Biochemist: A lone tryptophan sits in a helix near the end of our target, a DUF4143 domain-containing protein from Actinomycetes. The binder is a nanobody, and both chains are numbered sequentially.

Target: MDVILENRQRQVVAIEVKAASTVRSDDFTGLRRVADRLGDDLIAGIVLYTGTSTLPFGDRMRAVPVSALWQL

Starting nanobody: QVQLVESGGGVVQPGRSLRLSCAASGSISFIIVMGWYRQAPGKQRELVASIFSPADITNYADSVKGRFTISRDNSKNTMYLQMNSLKPEDTAVYYCYARKLSIGLGSLTDGENYWGQGTQVTVSS

Modelled complex:
């Protein structure tokens, strides 16, 4: 379910997938724990959801529509 | 940089199958989407199928649903398109595509896009 991406410079992107059209701040609790452990190495925490807008949820945290995966 | 190499194209009769492969190499970290587009002469390039892996979220053009299957083998950094029940209207150059995530804005659409050179598929009696 969850996706962790890491490059050779130790930069990390964490992605959670939520099957819902709405997101709340507590959907980011796990991603914020990863940010606390990794510090600056975590460069983005993303919740993919079925809504329509990209929404900020604090430092380095965003909700992103799953439909955005297919846009060029 | 990312290099994409397609293979598996050819000339086949209607109703037959082909399997396209796309091998990715280079700086492949942060590739989040791979897929296939096709372009017939005189037409614009159109989406055929895409995959977000490892979550196995897929997207297909309506014209290929039920006939084509996209898959990815992460151990080989290779993506496949199984094309069954081919029709003459499937004739096109098929391009492998990959998106590498850009995370400065938190948008999955602002990433770097990479294209292969294309492989010809011709479906003709």
């Amino acid at each position: 379910m969850d996706v962790i991406l890491e490059n050779r410079q130790r930069q990390v992107v964490a992605i959670e997938v939520k099957a819902a059209s709405t997101v709340r701040s507590d959907d980011f609790t796990g991603l914020r724990r990863v940010a606390d452990r990794l510090g600056d190495d975590l460069i983005a925490g993303i919740v993919l959801y079925t809504g329509t807008s990209t929404l900020p949820f604090g430092d380095r945290m965003r909700a992103v529509p799953v439909s955005a995966l297919w846009q060029l | 940089q990312v290099q994409l190499v397609e293979s598996g194209g050819g000339v086949v009769q209607p109703g037959r199958s082909l399997r396209l492969s796309c091998a990715a190499s280079g700086s492949i970290s942060f590739i989040i989407v791979m897929g296939w587009y096709r372009q017939a002469p005189g037409k614009q390039r159109e989406l055929v199928a895409s995959i977000f892996s490892p979550a196995d979220i897929t997207n297909y053009a309506d014209s290929v649903k039920g006939r084509f299957t996209i898959s990815r083998d992460n151990s080989k950094n290779t993506m496949y398109l199984q094309m069954n029940s081919l029709k003459p209207e499937d004739t096109a150059v098929y391009y492998c595509y990959a998106r590498k995530l850009s995370i400065g804005l938190g948008s999955l659409t602002d990433g770097e896009n990479y294209w292969g050179q294309g492989t010809q598929v011709t479906v003709s009696s």

Structural biologist: That is the target's W70, which the binder's CDR2 meets. All structures and mutation effects here are computed, not measured. Each variant is compared with the baseline, the best design so far.

Biochemist: In the binder's CDR3, I103 contacts target I43, L105 grazes R62, and D110 has no steady partner. Does I103->A + L105->F + D110->E gain affinity?

Structural biologist: Yes, predicted affinity improves, making this the baseline. A103 loses its contact, F105 grazes I43, E110 stays free, and binder L108 reaches target I15. The loop may settle better, but no single mutation can take credit.

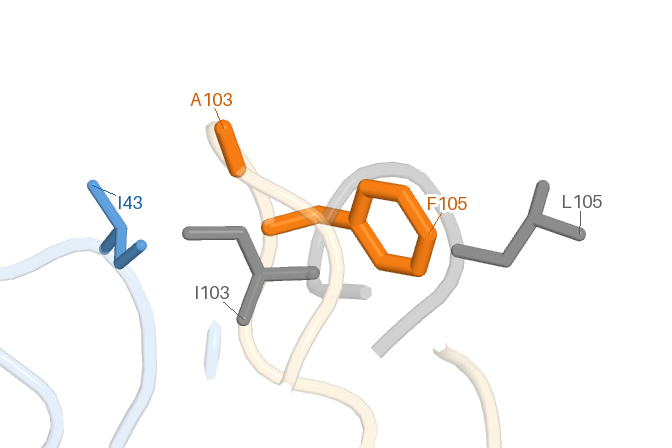
I103->A + L105->F near target I43, with old side chains gray, new ones orange and target residues blue. The close-ups each come from a single predicted structure, whose polar contacts are dashed; only those that persist from model to model count as bonds in the text.

Biochemist: CDR2's P54 touches target V3 and L5, and CDR3's R99 hydrogen-bonds to the backbone of L69 and Q71. Is P54->V + R99->K harmful or helpful?

Structural biologist: Harmful, by prediction. V54 keeps only V3, K99 keeps only Q71, and binder F52 loses W70. Lysine probably bridges backbone groups less well than arginine.

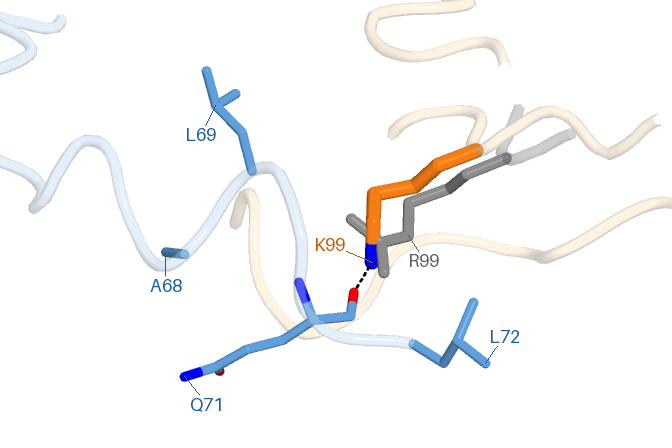
R99->K beside target L69 and Q71.

Biochemist: CDR1's F30 lies against target L5, E6 and N7, and G106's backbone bonds to R62. Should I worry about F30->Y + G106->E?

Structural biologist: No, predicted binding improves, and both mutations stay. Y30 hydrogen-bonds to E6's backbone, while E106 retains the R62 bond. The new bond or an acid near arginine could help.

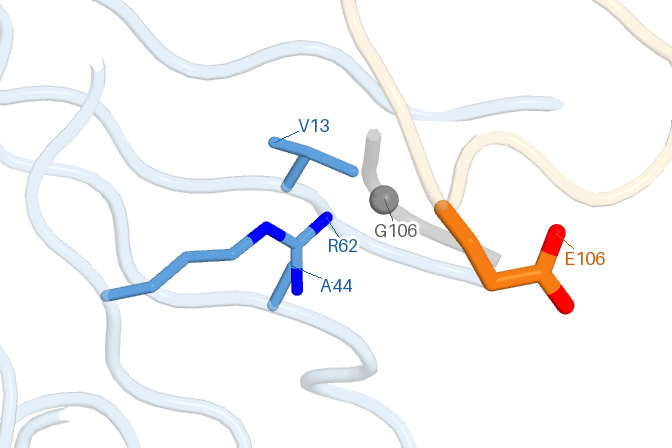
G106->E near target V13, A44 and R62.

Biochemist: CDR1's I28 has no steady target contact. Verdict on I28->T?

Structural biologist: Neutral in the model, so the baseline stands. Threonine finds no partner either.

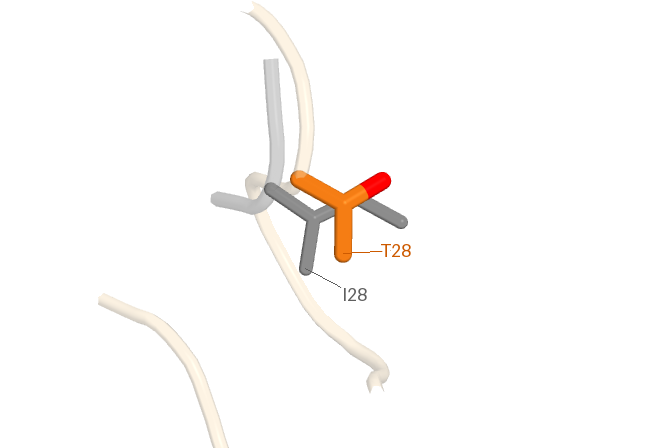
I28->T, with no target residue close enough to draw.

Biochemist: Y30 bonds to target E6, and F105 now covers L5, E6, N7 and V13. With Y30->F + F105->P, would binding suffer?

Structural biologist: Yes, the predicted loss is large. F30 spreads over that patch, while P105 only makes a backbone bond to R62. Apparently F30 cannot make up for the missing CDR3 ring.

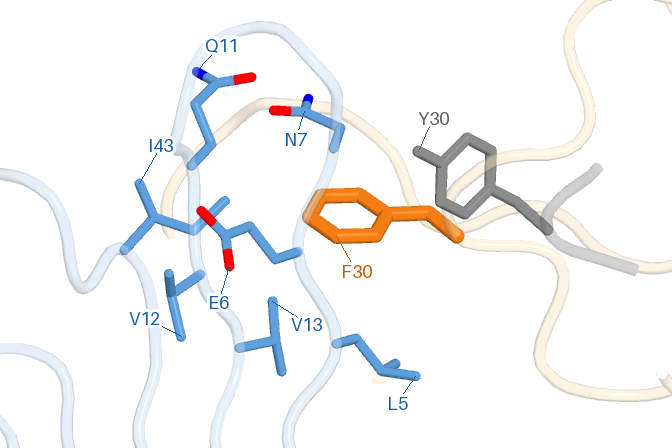
Y30->F beside target L5, E6, N7 and V13.

Biochemist: R99 holds the target's backbone, F105 covers the L5 patch, and S107 grazes R62. Say we engineer R99->F + F105->R + S107->Y. Gain, loss or no change?

Structural biologist: A heavy predicted loss, with no reliable placement of the binder. A charge facing L5 and V13 is one possible cause.

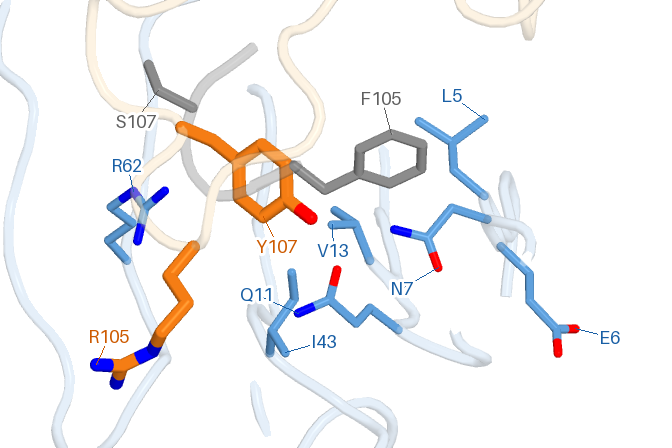
F105->R + S107->Y overlaid on the earlier pose, near target L5, V13 and R62.

Biochemist: Y30 bonds to target E6, CDR2's A55 grazes V3 and V17, and L108 nestles among I15, I46, L48 and L69. Does Y30->R + A55->P + L108->E raise affinity?

Structural biologist: No, predicted affinity drops sharply and the pose becomes uncertain. Burying glutamate among those hydrophobic residues is probably costly.

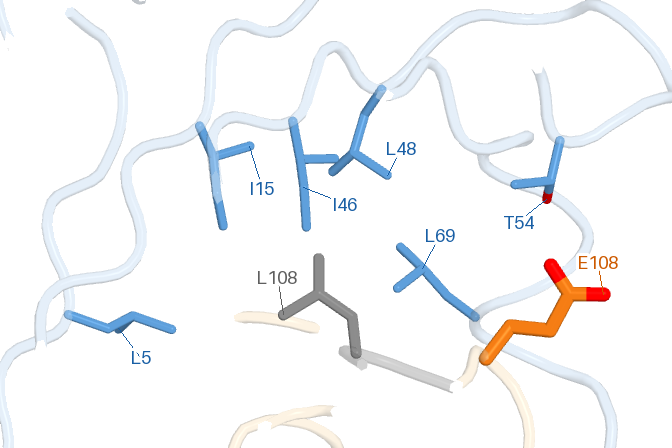
L108->E overlaid on the earlier pose, among target I15, I46, L48 and L69.

Biochemist: CDR2's S50 touches target W70, while F105 and L108 fill their patches. Is S50->F + F105->I + L108->M helpful or harmful?

Structural biologist: Very harmful in the model, which finds no convincing complex. All the replacements are hydrophobic, so shape may matter too.

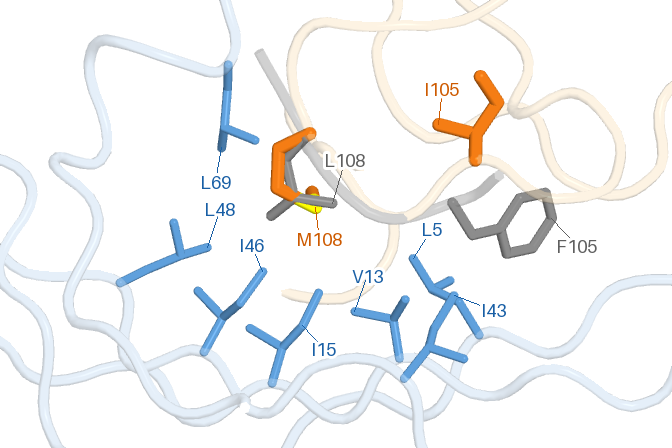
L108->M + F105->I near target L5, V13, I15 and L48.

Biochemist: CDR2's F52 meets target L48, L69 and W70, and A103 grazes Q11. Might F52->L + A103->L wreck binding?

Structural biologist: Yes, predicted binding is far worse, without a dependable pose. Leucine may not replace the ring's broad face against W70.

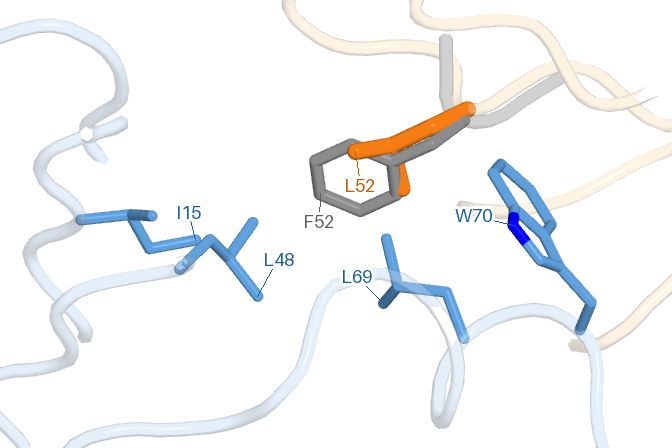
F52->L overlaid on the earlier pose, near target L48, L69 and W70.

Biochemist: Y30 bonds to target E6, CDR2's I57 touches V17 and W70, and F105 covers the L5 patch. Verdict on Y30->Q + I57->G + F105->T?

Structural biologist: Strongly detrimental by prediction, and the docking is unresolved. Stripping hydrophobic surface from several loops is the likely reason.

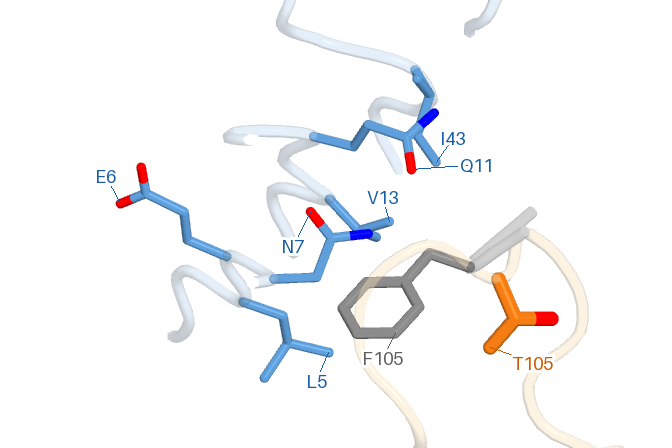
F105->T near target L5, N7 and V13.

Biochemist: I28 is free, Y30 bonds to target E6, and R99 to L69 and Q71. Would binding suffer with I28->T + Y30->F + R99->F?

Structural biologist: No, predicted binding improves, giving a new baseline. T28 stays free, F30 touches E6, and F99 rests on L72. Binder A103 and F105 gain backbone hydrogen bonds with R8 and N7, which may outweigh the lost bonds. Y30->F and R99->F each appeared in a losing variant, both times with F105 replaced.

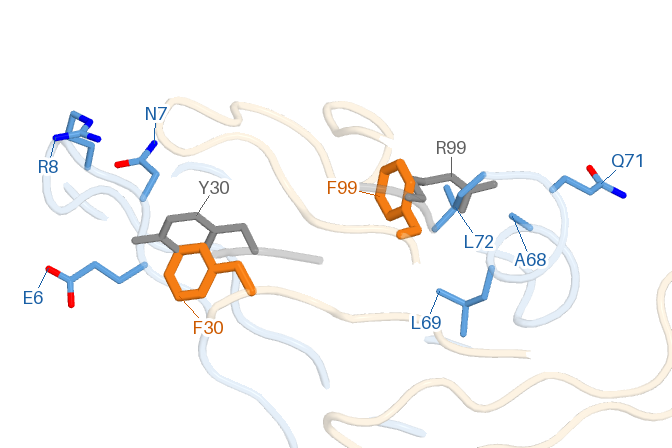
R99->F + Y30->F near target E6, N7 and L72.

Biochemist: I57 now touches target V17, V66 and W70. Gain, loss or no change for I57->P?

Structural biologist: A large predicted loss, with no trustworthy pose. This single mutation implicates the position itself: proline probably removes packing and may distort CDR2.

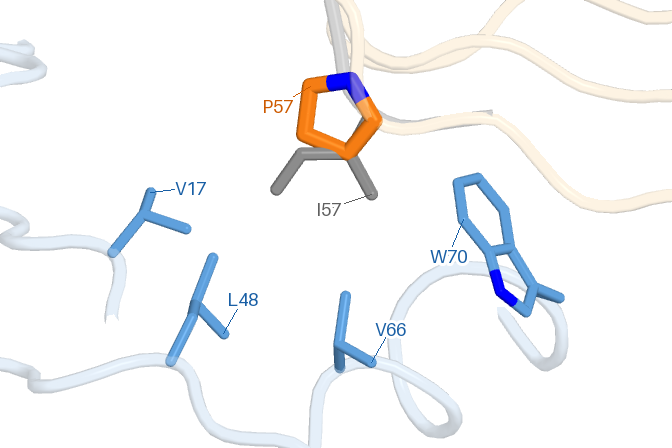
I57->P overlaid on the earlier pose, near target V17, V66 and W70.

Biochemist: Y97, at the base of CDR3, no longer has a steady partner. Is Y97->R an affinity gain?

Structural biologist: Yes, in the model, and it joins the baseline. R97 hydrogen-bonds to the backbone of L72, the last target residue shown. Arginine's reach and positive charge plausibly suit that chain end.

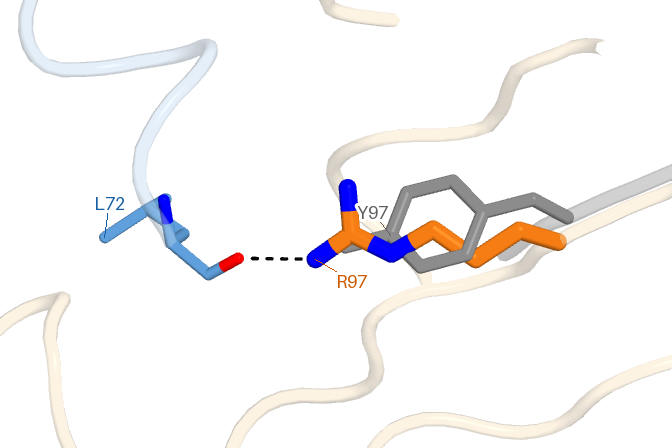
Y97->R beside target L72.

Biochemist: CDR1's I32 grazes target L5 and L72, and F52 contacts L69 and W70. Does I32->V + F52->Y harm or help?

Structural biologist: It does severe predicted harm, leaving the pose in doubt. Tyrosine keeps the ring, but its hydroxyl may not suit this hydrophobic spot.

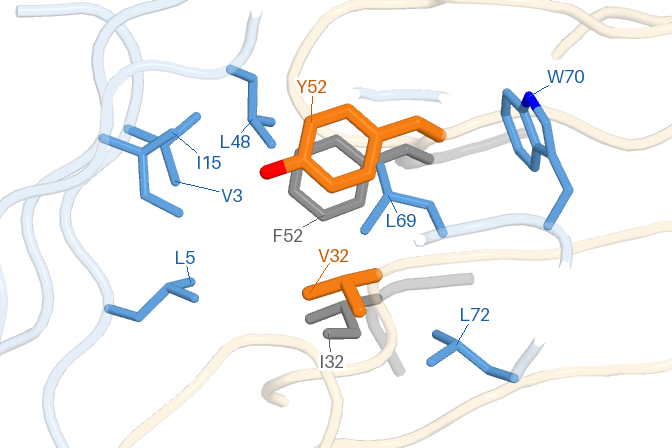
F52->Y + I32->V near target L5, L69, W70 and L72.

Biochemist: S50 touches target W70, F105 covers the L5 patch, and E106 grazes I43. Should S50->M + F105->V + E106->D worry me?

Structural biologist: Yes, predicted binding falls steeply. M50 keeps W70 and D106's backbone bonds to R62, but V105 merely skims I43, and the A103 bond to R8 disappears. The ring probably holds CDR3 in place.

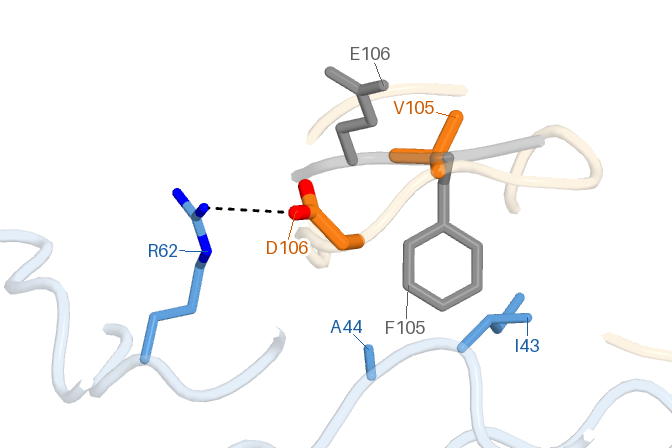
F105->V + E106->D near target I43 and R62, with the old binder overlaid on the new pose.

Biochemist: F30 now only grazes target E6, CDR1's V33 touches W70, and F52 meets L69 and W70. Verdict on F30->M + V33->I + F52->I?

Structural biologist: Highly detrimental as modelled, with no credible pose. Branched replacements may fit poorly around W70.

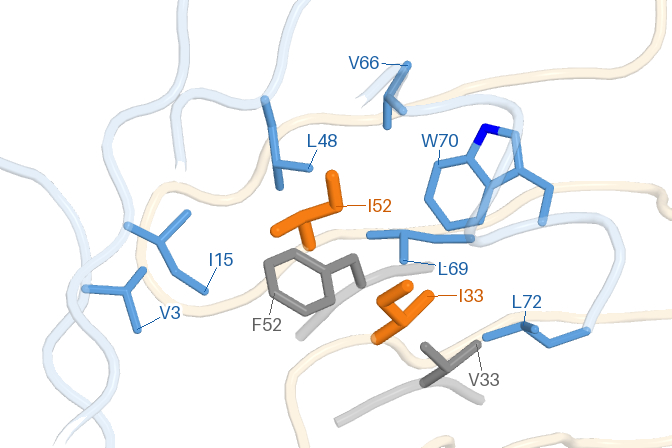
F52->I + V33->I near target L69 and W70.

Biochemist: F52 meets target L69 and W70, G104 skims N7, R8 and Q9, and T109 touches L72. Would F52->K + G104->S + T109->V hurt binding?

Structural biologist: Yes, badly, by prediction, and no clear arrangement emerges. Lysine would bring charge into a hydrophobic patch, though the other mutations may contribute.

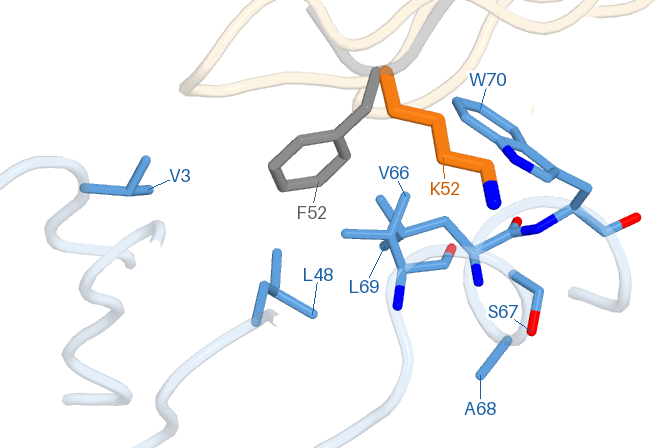
F52->K overlaid on the earlier pose, near target L48, L69 and W70.

Biochemist: F99 and T109 both rest on target L72. Say we make F99->R + T109->G. Gain or loss?

Structural biologist: A large predicted loss. The pose shifts, R99 bonds to the backbone of A68, L69 and Q71, and G109 grazes A68. The bonds from R97 to L72 and A103 to R8 vanish, suggesting that packing around L72 supports the wider interface.

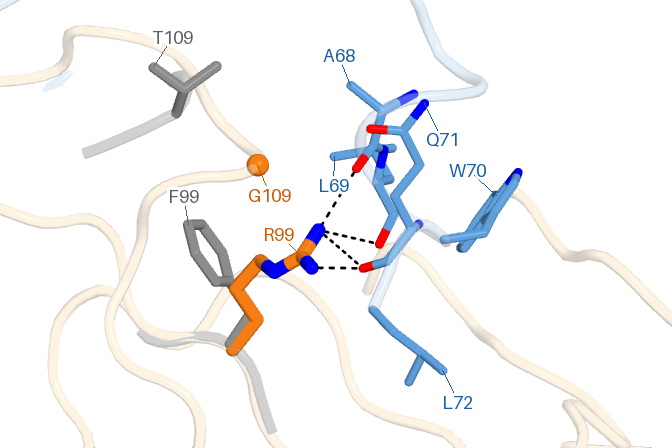
F99->R + T109->G near target A68, Q71 and L72, with the old binder overlaid on the new pose.

Biochemist: CDR2's I51 only brushes target W70. Does I51->L gain affinity?

Structural biologist: No, predicted affinity is about the same, so it is not kept. Leucine makes the same marginal contact.

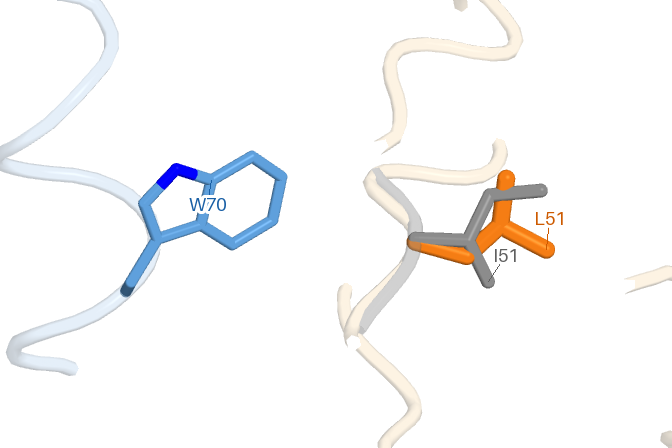
I51->L near target W70.

Biochemist: Which design comes out best?

Structural biologist: The baseline reached with Y97->R, whose predicted interface is confident and far better than the start's. It carries I28->T + Y97->R + R99->F + I103->A + L105->F + G106->E + D110->E.

Final nanobody: QVQLVESGGGVVQPGRSLRLSCAASGSTSFIIVMGWYRQAPGKQRELVASIFSPADITNYADSVKGRFTISRDNSKNTMYLQMNSLKPEDTAVYYCRAFKLSAGFESLTEGENYWGQGTQVTVSS

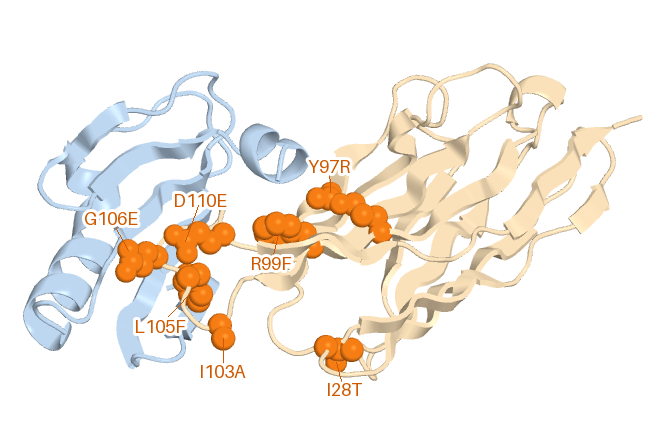
The final complex, target pale blue and binder pale orange, with side chains changed from the start as orange spheres.

Biochemist: So what does this target want?

Structural biologist: The predictions favor a close, largely hydrophobic fit around target W70, built from binder F52 and I57 with the smaller V33, S50 and N59. They favor phenylalanine at 105 over target L5 and V13, leucine at 108 nearby, and backbone bonds from 103 and 105 to R8 and N7. At target L72, they favor F99 and T109 for packing and R97 for hydrogen bonding.

They argue against proline at 57, charge in the hydrophobic patches, and replacing F52 or F105. Every such replacement of those rings is predicted to do far worse, although always alongside other mutations.